The target was a DUF4489 domain-containing protein from Clostridium.

Target sequence: MNSKSNSIKCEHCKSNPCKCATDKHIDLTHPLTSSLLLSCSTGNGLSIFPNISTPITIASITIDTTCLCKPVIKIDFNSTINYQALISGGTAITPFTLIFELSKFCNDGAKVALGSWTYSIGSLLAATDITNSFNFTYCECSTCSACFVYTVDIVKFNNSILSGEGSIAEKISIITSNLSVLATSS

Starting minibinder sequence: NSDDEEELEEDKKLAKKLKKKSKKLEKKFLSIDDSDPDYKQIFDEHKDTVLEYNEVLIRIREYEARKQ

Co-folded model of the target and the binder:
């Protein structure tokens, strides 16, 4: 009974897809109640400058779905981001981009990219100091049961590009971040 | 005229001073975060310097455009 697999099942559903019950039909004449798993992770504040050389993990969360049958997983990332820029000479013609990537870790540390989202501000003044919320949601419909690790990384921070001679100082500050995962049996 | 040339030279000198000051403040801006007690003062001083520098550059371009 307590056969804990050493392997985390990936999206291919290769074995042991449901440990708490055989994949039995839920009787539709009763209220639909499912086990609901919730995991939350809060990130620390972080300052980021353009042209990062390696991805920066800003949130990480683990959820063990081995007791769920064909789990459906909802992932929410919520953040407050401050952007500051000072432009000396020139004019910004191409805005900065900050690219986030949500990933899932499979067994043996294999990383599977699930999606990416871009934060940018399309028009900059010579002095910019803006705080925005930045959020995204991702849903996995009916996946294999496993113990998953999800991460949100910043994978790219591209400078604004100026016309003419000038310089720009840019900084992103992640003031708050939260990663939450809800999982239930489908 | 000689008044325009004097103003242009004064603005060119001022632009050099402001550029130097801006570079020093930029290094500070990129090396601190908002947990530093001096952060707001450094940001505000940097912002004021950048805006003044940009204004001086606009005046220089206007003087030079009038000479064409």
């Amino acid at each position: 009974m307590n056969s804990k697999s050493n392997s985390i099942k990936c999206e291919h559903c290769k074995s042991n897809p449901c440990k708490c019950a055989t994949d039995k039909h839920i009787d539709l004449t009763h209220p639909l109640t499912s086990s609901l798993l919730l995991s939350c992770s809060t990130g620390n504040g972080l300052s980021i400058f353009p042209n990062i050389s390696t991805p920066i993990t800003i949130a990480s969360i683990t959820i063990d779905t081995t007791c769920l049958c064909k789990p459906v997983i909802k992932i929410d990332f919520n953040s407050t981001i401050n952007y500051q820029a000072l432009i000396s000479g020139g004019t910004a013609i191409t805005p900065f981009t900050l690219i986030f990537e949500l990933s899932k870790f499979c067994n043996d540390g294999a990383k599977v990219a699930l999606g990416s989202w871009t934060y940018s501000i399309g028009s900059l003044l010579a002095a910019t100091d803006i705080t925005n919320s930045f959020n995204f949601t991702y849903c996995e419909c009916s996946t294999c049961s496993a113990c998953f690790v999800y991460t949100v990384d910043i994978v790219k921070f591209n400078n604004s590009i100026l016309s003419g001679e000038g310089s720009i100082a840019e900084k992103i500050s992640i003031i708050t971040s939260n990663l939450s995962v809800l999982a239930t049996s489908s | 005229n000689s008044d325009d040339e004097e103003e242009l030279e004064e603005d060119k000198k001022l632009a050099k001073k402001l550029k130097k000051k801006s570079k020093k403040l930029e290094k500070k801006f990129l090396s601190i975060d908002d947990s530093d007690p001096d952060y707001k003062q450094i940001f505000d001083e940097h912002k004021d310097t950048v805006l003044e520098y940009n204004e001086v550059l606009i005046r220089i371009r206007e003087y030079e455009a009038r000479k064409q």

All structures and effects on binding described here came from prediction rather than measurement, and are best read as plausible estimates.

The first variant carried the binder swap Asp34Tyr and came out ahead of the starting design in the prediction. In the loop between the binder's two helices, Asp34 had made no lasting contact with the target. Tyr34 lay against the target's strand residues Asn82, Ser173 and Ile175. Nearby, binder Tyr39 gained hydrogen bonds to target Asn82 and Ser173, and binder Phe29 reached target Glu170, although binder Ser22 lost its hydrogen bond to target Ser88. The broad aromatic ring probably helped by covering a partly polar, partly aliphatic surface that the short aspartate had left unused. This variant became the current lead.

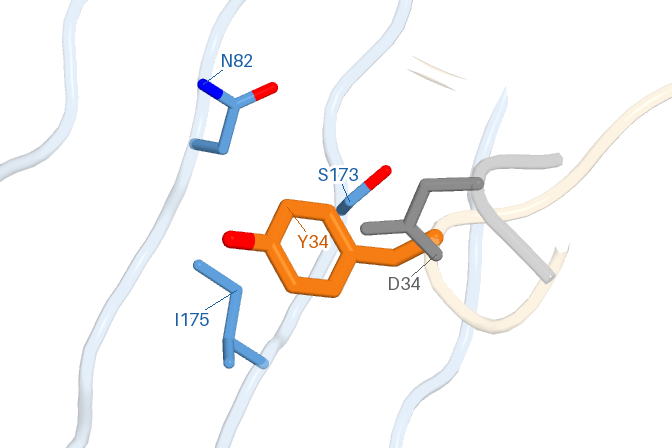
Asp34Tyr beside target Asn82, Ser173 and Ile175, with the old side chain in gray, the new one in orange and target residues in blue. In every panel, a dashed line is a polar contact in that particular model; the discussion ignores those that don't recur across predictions.

With Phe29Met, Leu30Val, Val50Ala and Leu57Lys together, computed binding went down sharply, and the lead was kept. The variant could not be placed reliably on the target. In the lead, Phe29 of the first helix had rested against target Gln84, Ala169, Glu170 and Lys171, with its neighbor Leu30 against target Phe49. On the second helix, Val50 had met target Leu86 and Ser88, while Leu57 only grazed target Gly89. Thinning the hydrophobic face of both helices at once was a likely cause, but no single swap could be blamed.

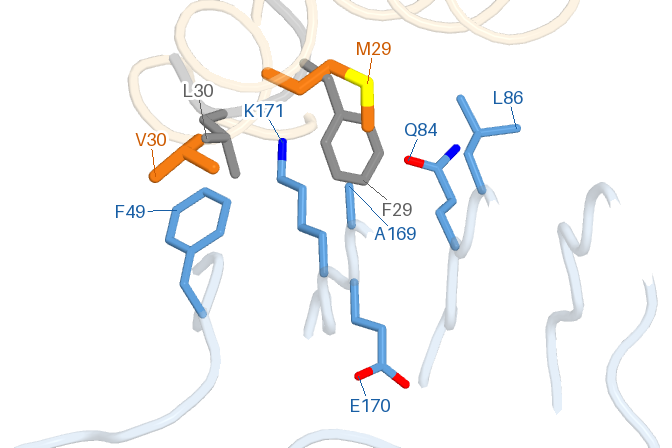
Phe29Met and Leu30Val, with target Phe49, Gln84, Leu86 and Ala169 to Lys171.

Asn1Gly left predicted affinity essentially unchanged and was not retained. Neither residue at the binder's amino terminus engaged the target, so removing the side chain took nothing from the interface.

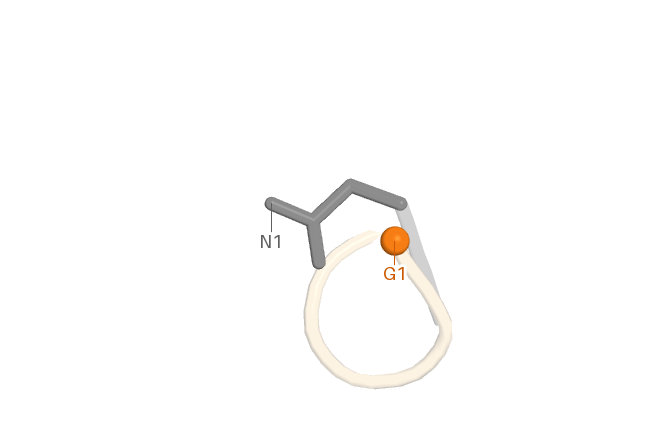
Asn1Gly, with no target residue near enough to be drawn.

A variant combining Glu26Asn, Phe29Asn, Asp33Asn and Val50Ala scored far below the current lead and was discarded. Its position on the target was uncertain. Previously, binder Glu26 had leaned on target Ala169, and Asp33 in the loop had just brushed target Ser47. The variant shared two features with the earlier four-swap variant, the loss of the Phe29 ring and the shortening of Val50. This pointed to those nonpolar contacts as anchors, without separating their contributions.

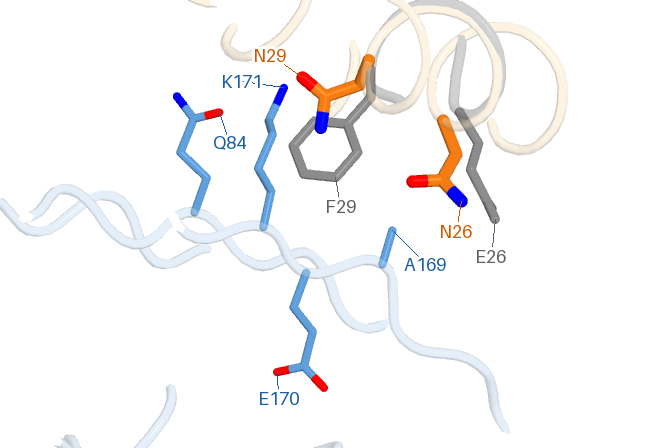
Phe29Asn and Glu26Asn, with the variant overlaid on the earlier design's pose beside target Gln84 and Ala169 to Lys171.

Predicted affinity decreased steeply with Phe29Gln, Ile32Tyr, Tyr34Val and Tyr39Ser, and none was carried forward. Gln29 formed a hydrogen bond to target Gln84 but gave up the ring's close contacts with that residue and with target Ala169, Glu170 and Lys171. Val34 kept only target Ser173 from the patch that tyrosine had covered. Ser39, on the second helix, made no stable contact, whereas Tyr39 had hydrogen-bonded to target Asn82, Gln84 and Ser173. The backbone hydrogen bonds from binder positions 29 and 32 to target Lys171 survived, as main-chain bonds can when side chains change. Those bonds apparently could not compensate for the removal of three aromatic rings from the interface.

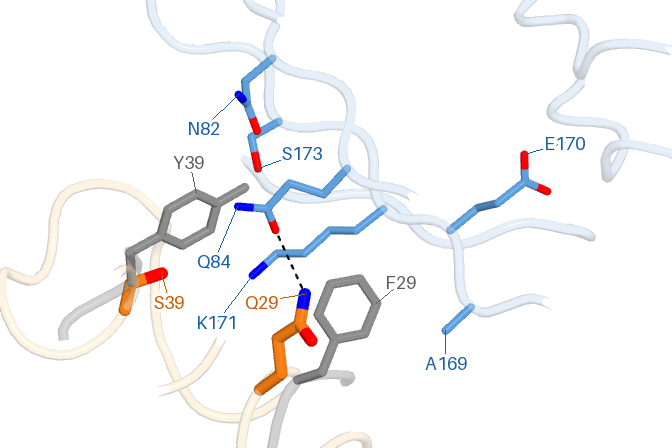
Phe29Gln and Tyr39Ser, with target Asn82, Gln84, Ala169 to Lys171 and Ser173.

Asp33Glu with His46Gly scored above the current lead. Longer than aspartate by a methylene, Glu33 formed a hydrogen bond to target Ser47. On the second helix, His46 had sat against target Leu86, which Gly46 scarcely reached. Binder Lys47 also lost contact with Leu86, but binder Phe29 now met it, and binder Phe43 extended to target Ala127 and Thr128. Removing the histidine may have let the phenylalanines settle more closely on the target, although its effect could not be separated from that of the new hydrogen bond. Both swaps entered the lead.

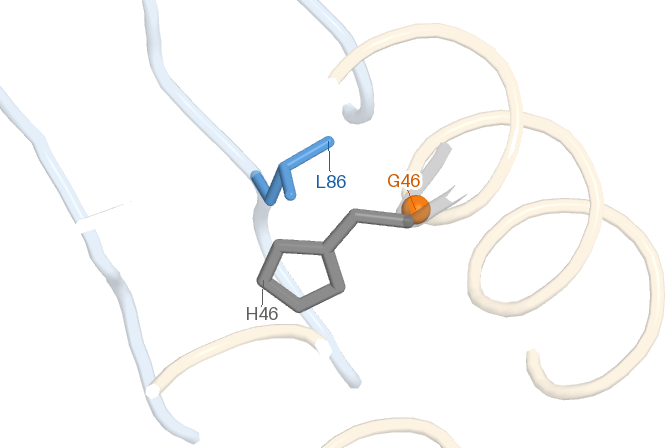
His46Gly next to target Leu86.

The combination of Glu26Gly, Ile32Leu, Glu33Met and Lys47Met came out far behind in the prediction and was dropped. No dependable binding arrangement emerged. In the lead, Glu26 had contacted target Ala169, the Ile32 backbone had bonded to target Lys171, Glu33 had bonded to target Ser47, and Lys47 had lain against target Ala127. Glycine might have both emptied position 26 and loosened the first helix, but the contacts did not identify which swap mattered.

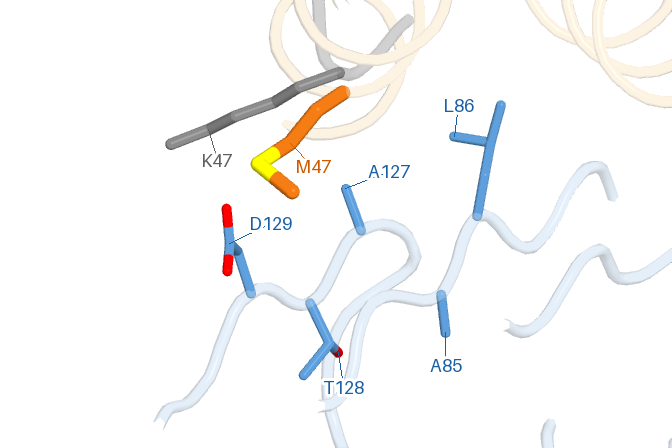
Lys47Met, with target Ala85, Leu86 and Ala127 to Asp129.

Glu6Ala, Glu33Asp, Tyr34Gln and Ile58Ala together scored level with the current lead, which stayed in place. Binder positions 6 and 58 were out of contact before and after. Asp33 lost the hydrogen bond to target Ser47, and Gln34 only skimmed target Asn82, Ser173 and Ile175. Binder Phe29 and Tyr39 also shed some contacts. In exchange, binder Glu26 gained a hydrogen bond to target Ser167, and Val50 gained contact with target Ser88. These gains may have offset the losses. Tyrosine at position 34, though predicted to improve on aspartate, was not indispensable in this setting.

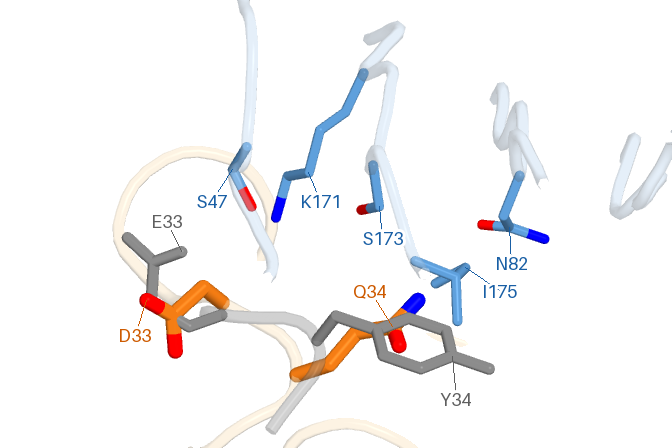
Tyr34Gln and Glu33Asp, with target Ser47, Asn82, Lys171, Ser173 and Ile175.

For Tyr39Leu with Asn54Tyr, computed binding went down by a wide margin, and the lead was unchanged. The binder shifted on the target, and neither new residue held a contact. Leucine could not reproduce the hydrogen bonds from Tyr39 to target Asn82, Gln84 and Ser173. The bulky Tyr54 lost those that the asparagine had made to the backbone of target Ile87 and Gly89. Binder Phe29 also parted from target Glu170, and Phe43 from target Ala127. The two polar sites, far apart along the second helix, had plausibly helped to hold it in register.

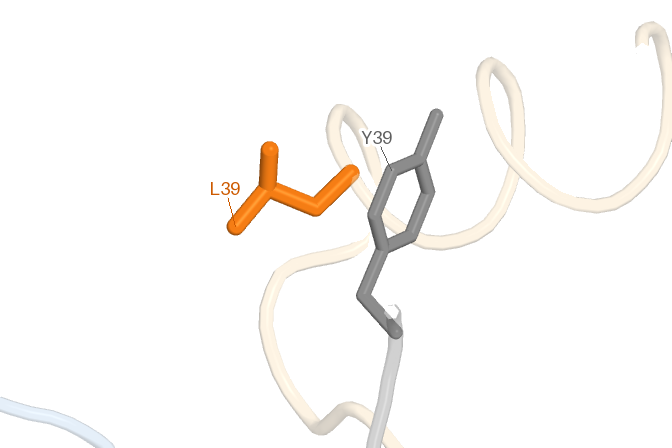
Tyr39Leu, with the old binder overlaid on the new pose and no target residue near enough to be drawn.

Predicted affinity increased with Glu26Phe, Tyr39Asn, Gln41Arg and Tyr53Phe. Where Glu26 had met only target Ala169, Phe26 spread across Leu86, Ser88, Ser167, Ile168 and Ala169, bridging two target strands. This uncharged, partly hydrophobic patch seemed better suited to a ring than to a carboxylate. Asn39 kept a hydrogen bond to target Gln84 and added one to Lys171, while giving up those to Asn82 and Ser173. Phe53 lay against target Ser88 as the tyrosine had, and position 41 stayed clear of the target.

Elsewhere, binder Glu33 and the Tyr34 backbone engaged target Ser47 more fully, while Phe29 lost target Glu170 and Asn54 lost its bond to target Ile87. Phe26 was the most conspicuous addition, but it was not tested alone. All four swaps were carried into the new lead.

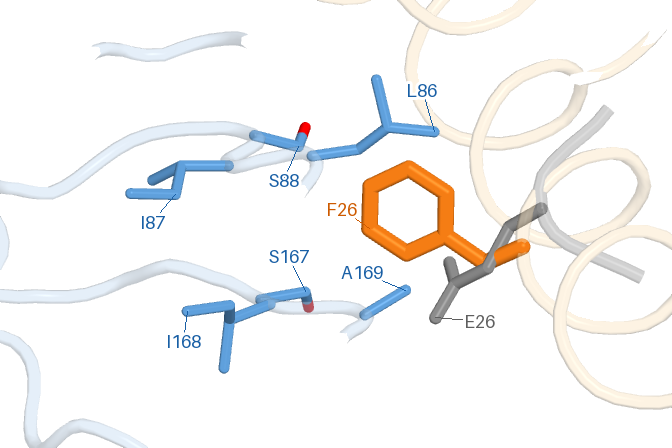
Glu26Phe, with target Leu86 to Ser88 and Ser167 to Ala169.

Glu6Ala with Lys47Ala came out even with the current lead in the prediction, and the pair was not adopted. Binder position 6 again made no contact. Lys47 had rested against target Ala127, whereas alanine made only glancing contact with Ala127 and Leu86. The long lysine side chain therefore appeared to contribute little.

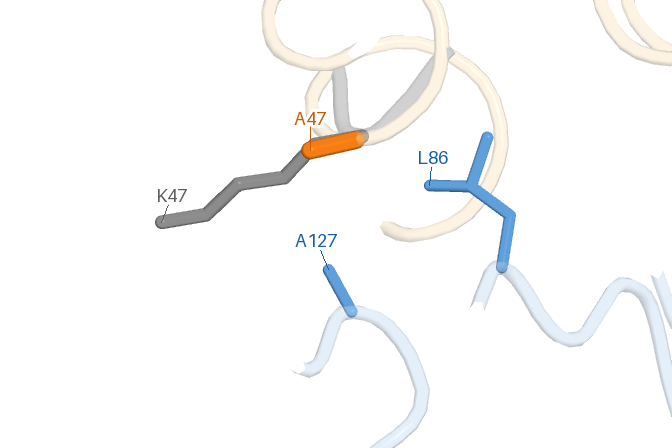
Lys47Ala beside target Leu86 and Ala127.

Computed binding held steady with Phe26Met and Phe53Tyr, so the lead stood. Met26 covered the same target patch as phenylalanine and also reached Ile87, and Tyr53 kept the contact with target Ser88. Binder Asn54 regained its bond to the target Ile87 backbone, while Phe43 lost target Thr128. Position 26 thus seemed to need nonpolar reach more than aromaticity, and the hydroxyl at position 53 seemed optional.

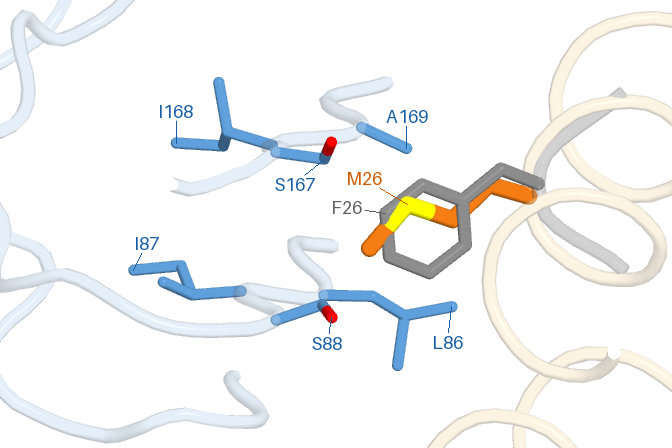
Phe26Met, with target Leu86 to Ser88 and Ser167 to Ala169.

The variant with Gly46Phe and Leu57Asp scored far below the current lead and was set aside. Phe46 pressed against target Leu86, yet binder Val50 lost target Ile87 and Ser88, and Glu33 fitted less closely against target Ser47. Asp57 lost the leucine's faint contact with target Gly89. A large ring at position 46 may have propped the second helix away from the target, consistent with the earlier gain when histidine was removed. The new charge at position 57 could also have contributed.

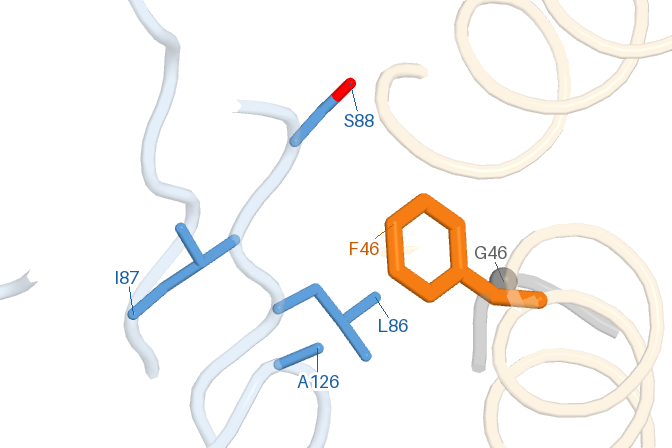
Gly46Phe, with target Leu86 to Ser88 and Ala126.

Leu30Glu made no appreciable difference to predicted affinity and was not kept. Glutamate contacted target Phe49 and Ala169 just as leucine had, and binder Phe29 regained target Glu170. Its methylenes presumably supplied enough nonpolar surface for this position to accept a charge.

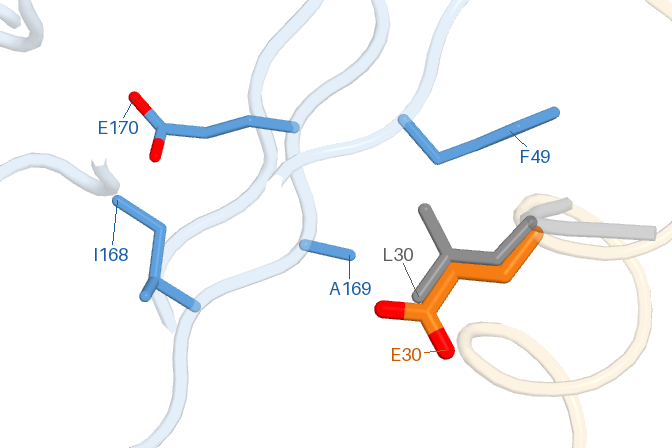
Leu30Glu, with target Phe49 and Ile168 to Glu170.

With Phe26Ile and Phe29Gln, the design came out behind in the prediction, and the lead remained. The shorter, branched Ile26 kept target Leu86, Ser167 and Ala169 but lost Ser88 and Ile168. Gln29 hydrogen-bonded to target Gln84 and retained both the Leu86 contact and the backbone bond to Lys171, but no longer lay against Ala169 or Lys171. Binder Ser22 gained a bond to target Ser88, while Glu33 and Tyr34 lost close contacts with target Ser47 and Gln84, respectively. The added hydrogen bonds seemed not to repay the reduced coverage, although the two swaps were not separated.

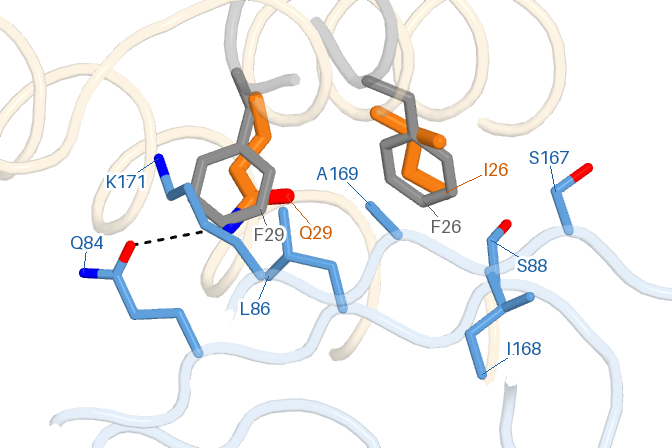
Phe26Ile and Phe29Gln, with target Gln84, Leu86, Ser88, Ser167 to Ala169 and Lys171.

Glu33Arg scored about the same as the current lead and did not replace it. Arginine stayed against target Ser47 but lacked the glutamate's hydrogen bonds to its side chain and backbone. Neither those bonds nor the negative charge appeared essential, which hinted that His46Gly had mattered more when the two swaps arrived together.

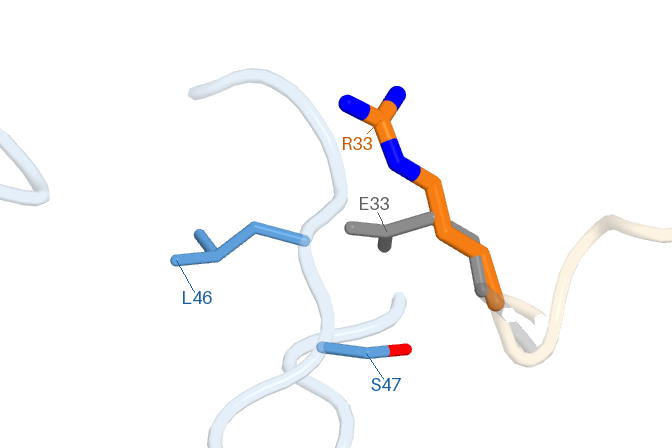
Glu33Arg beside target Leu46 and Ser47.

The best design overall carried Glu26Phe, Asp33Glu, Asp34Tyr, Tyr39Asn, Gln41Arg, His46Gly and Tyr53Phe. It scored far above the starting design, and its interface was predicted with confidence.

Final minibinder sequence: NSDDEEELEEDKKLAKKLKKKSKKLFKKFLSIEYSDPDNKRIFDEGKDTVLEFNEVLIRIREYEARKQ

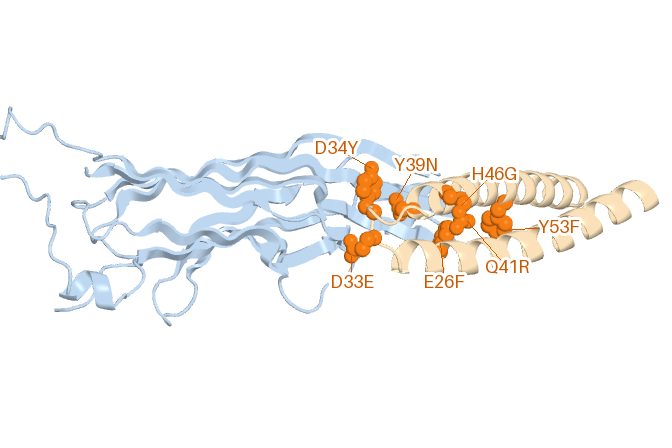
The final complex, with the target in pale blue, the binder in pale orange and side chains that differ from the start as orange spheres.

Overall, the predictions favored broad nonpolar coverage of the target strands spanning Gln84 to Ser88 and Ser167 to Lys171. Binder position 26 did best with phenylalanine or methionine, and every variant lacking Phe29 fell behind, though always alongside other swaps. Phe43, which was never varied, covered target Gln84, Leu86 and Ala127 to Asp129, while Val50 and an aromatic residue at position 53 met target Ser88. Tyr34 extended the interface to target Asn82, Ser173 and Ile175, although glutamine was tolerated in one combination.

Around this core, the favored designs had tyrosine or asparagine at binder position 39 to hydrogen-bond with target Gln84, Asn54 to bond with the target backbone at Gly89, and backbone bonds from positions 29 and 32 to target Lys171. Glycine at position 46 appeared to leave useful room over target Leu86. Binder positions 30, 33 and 47 were permissive, and those away from the interface showed no clear effect. The predictions argued against bulk at position 46, against shrinking Phe29 and Val50 together, and against removing the polar anchors at positions 39 and 54 at once.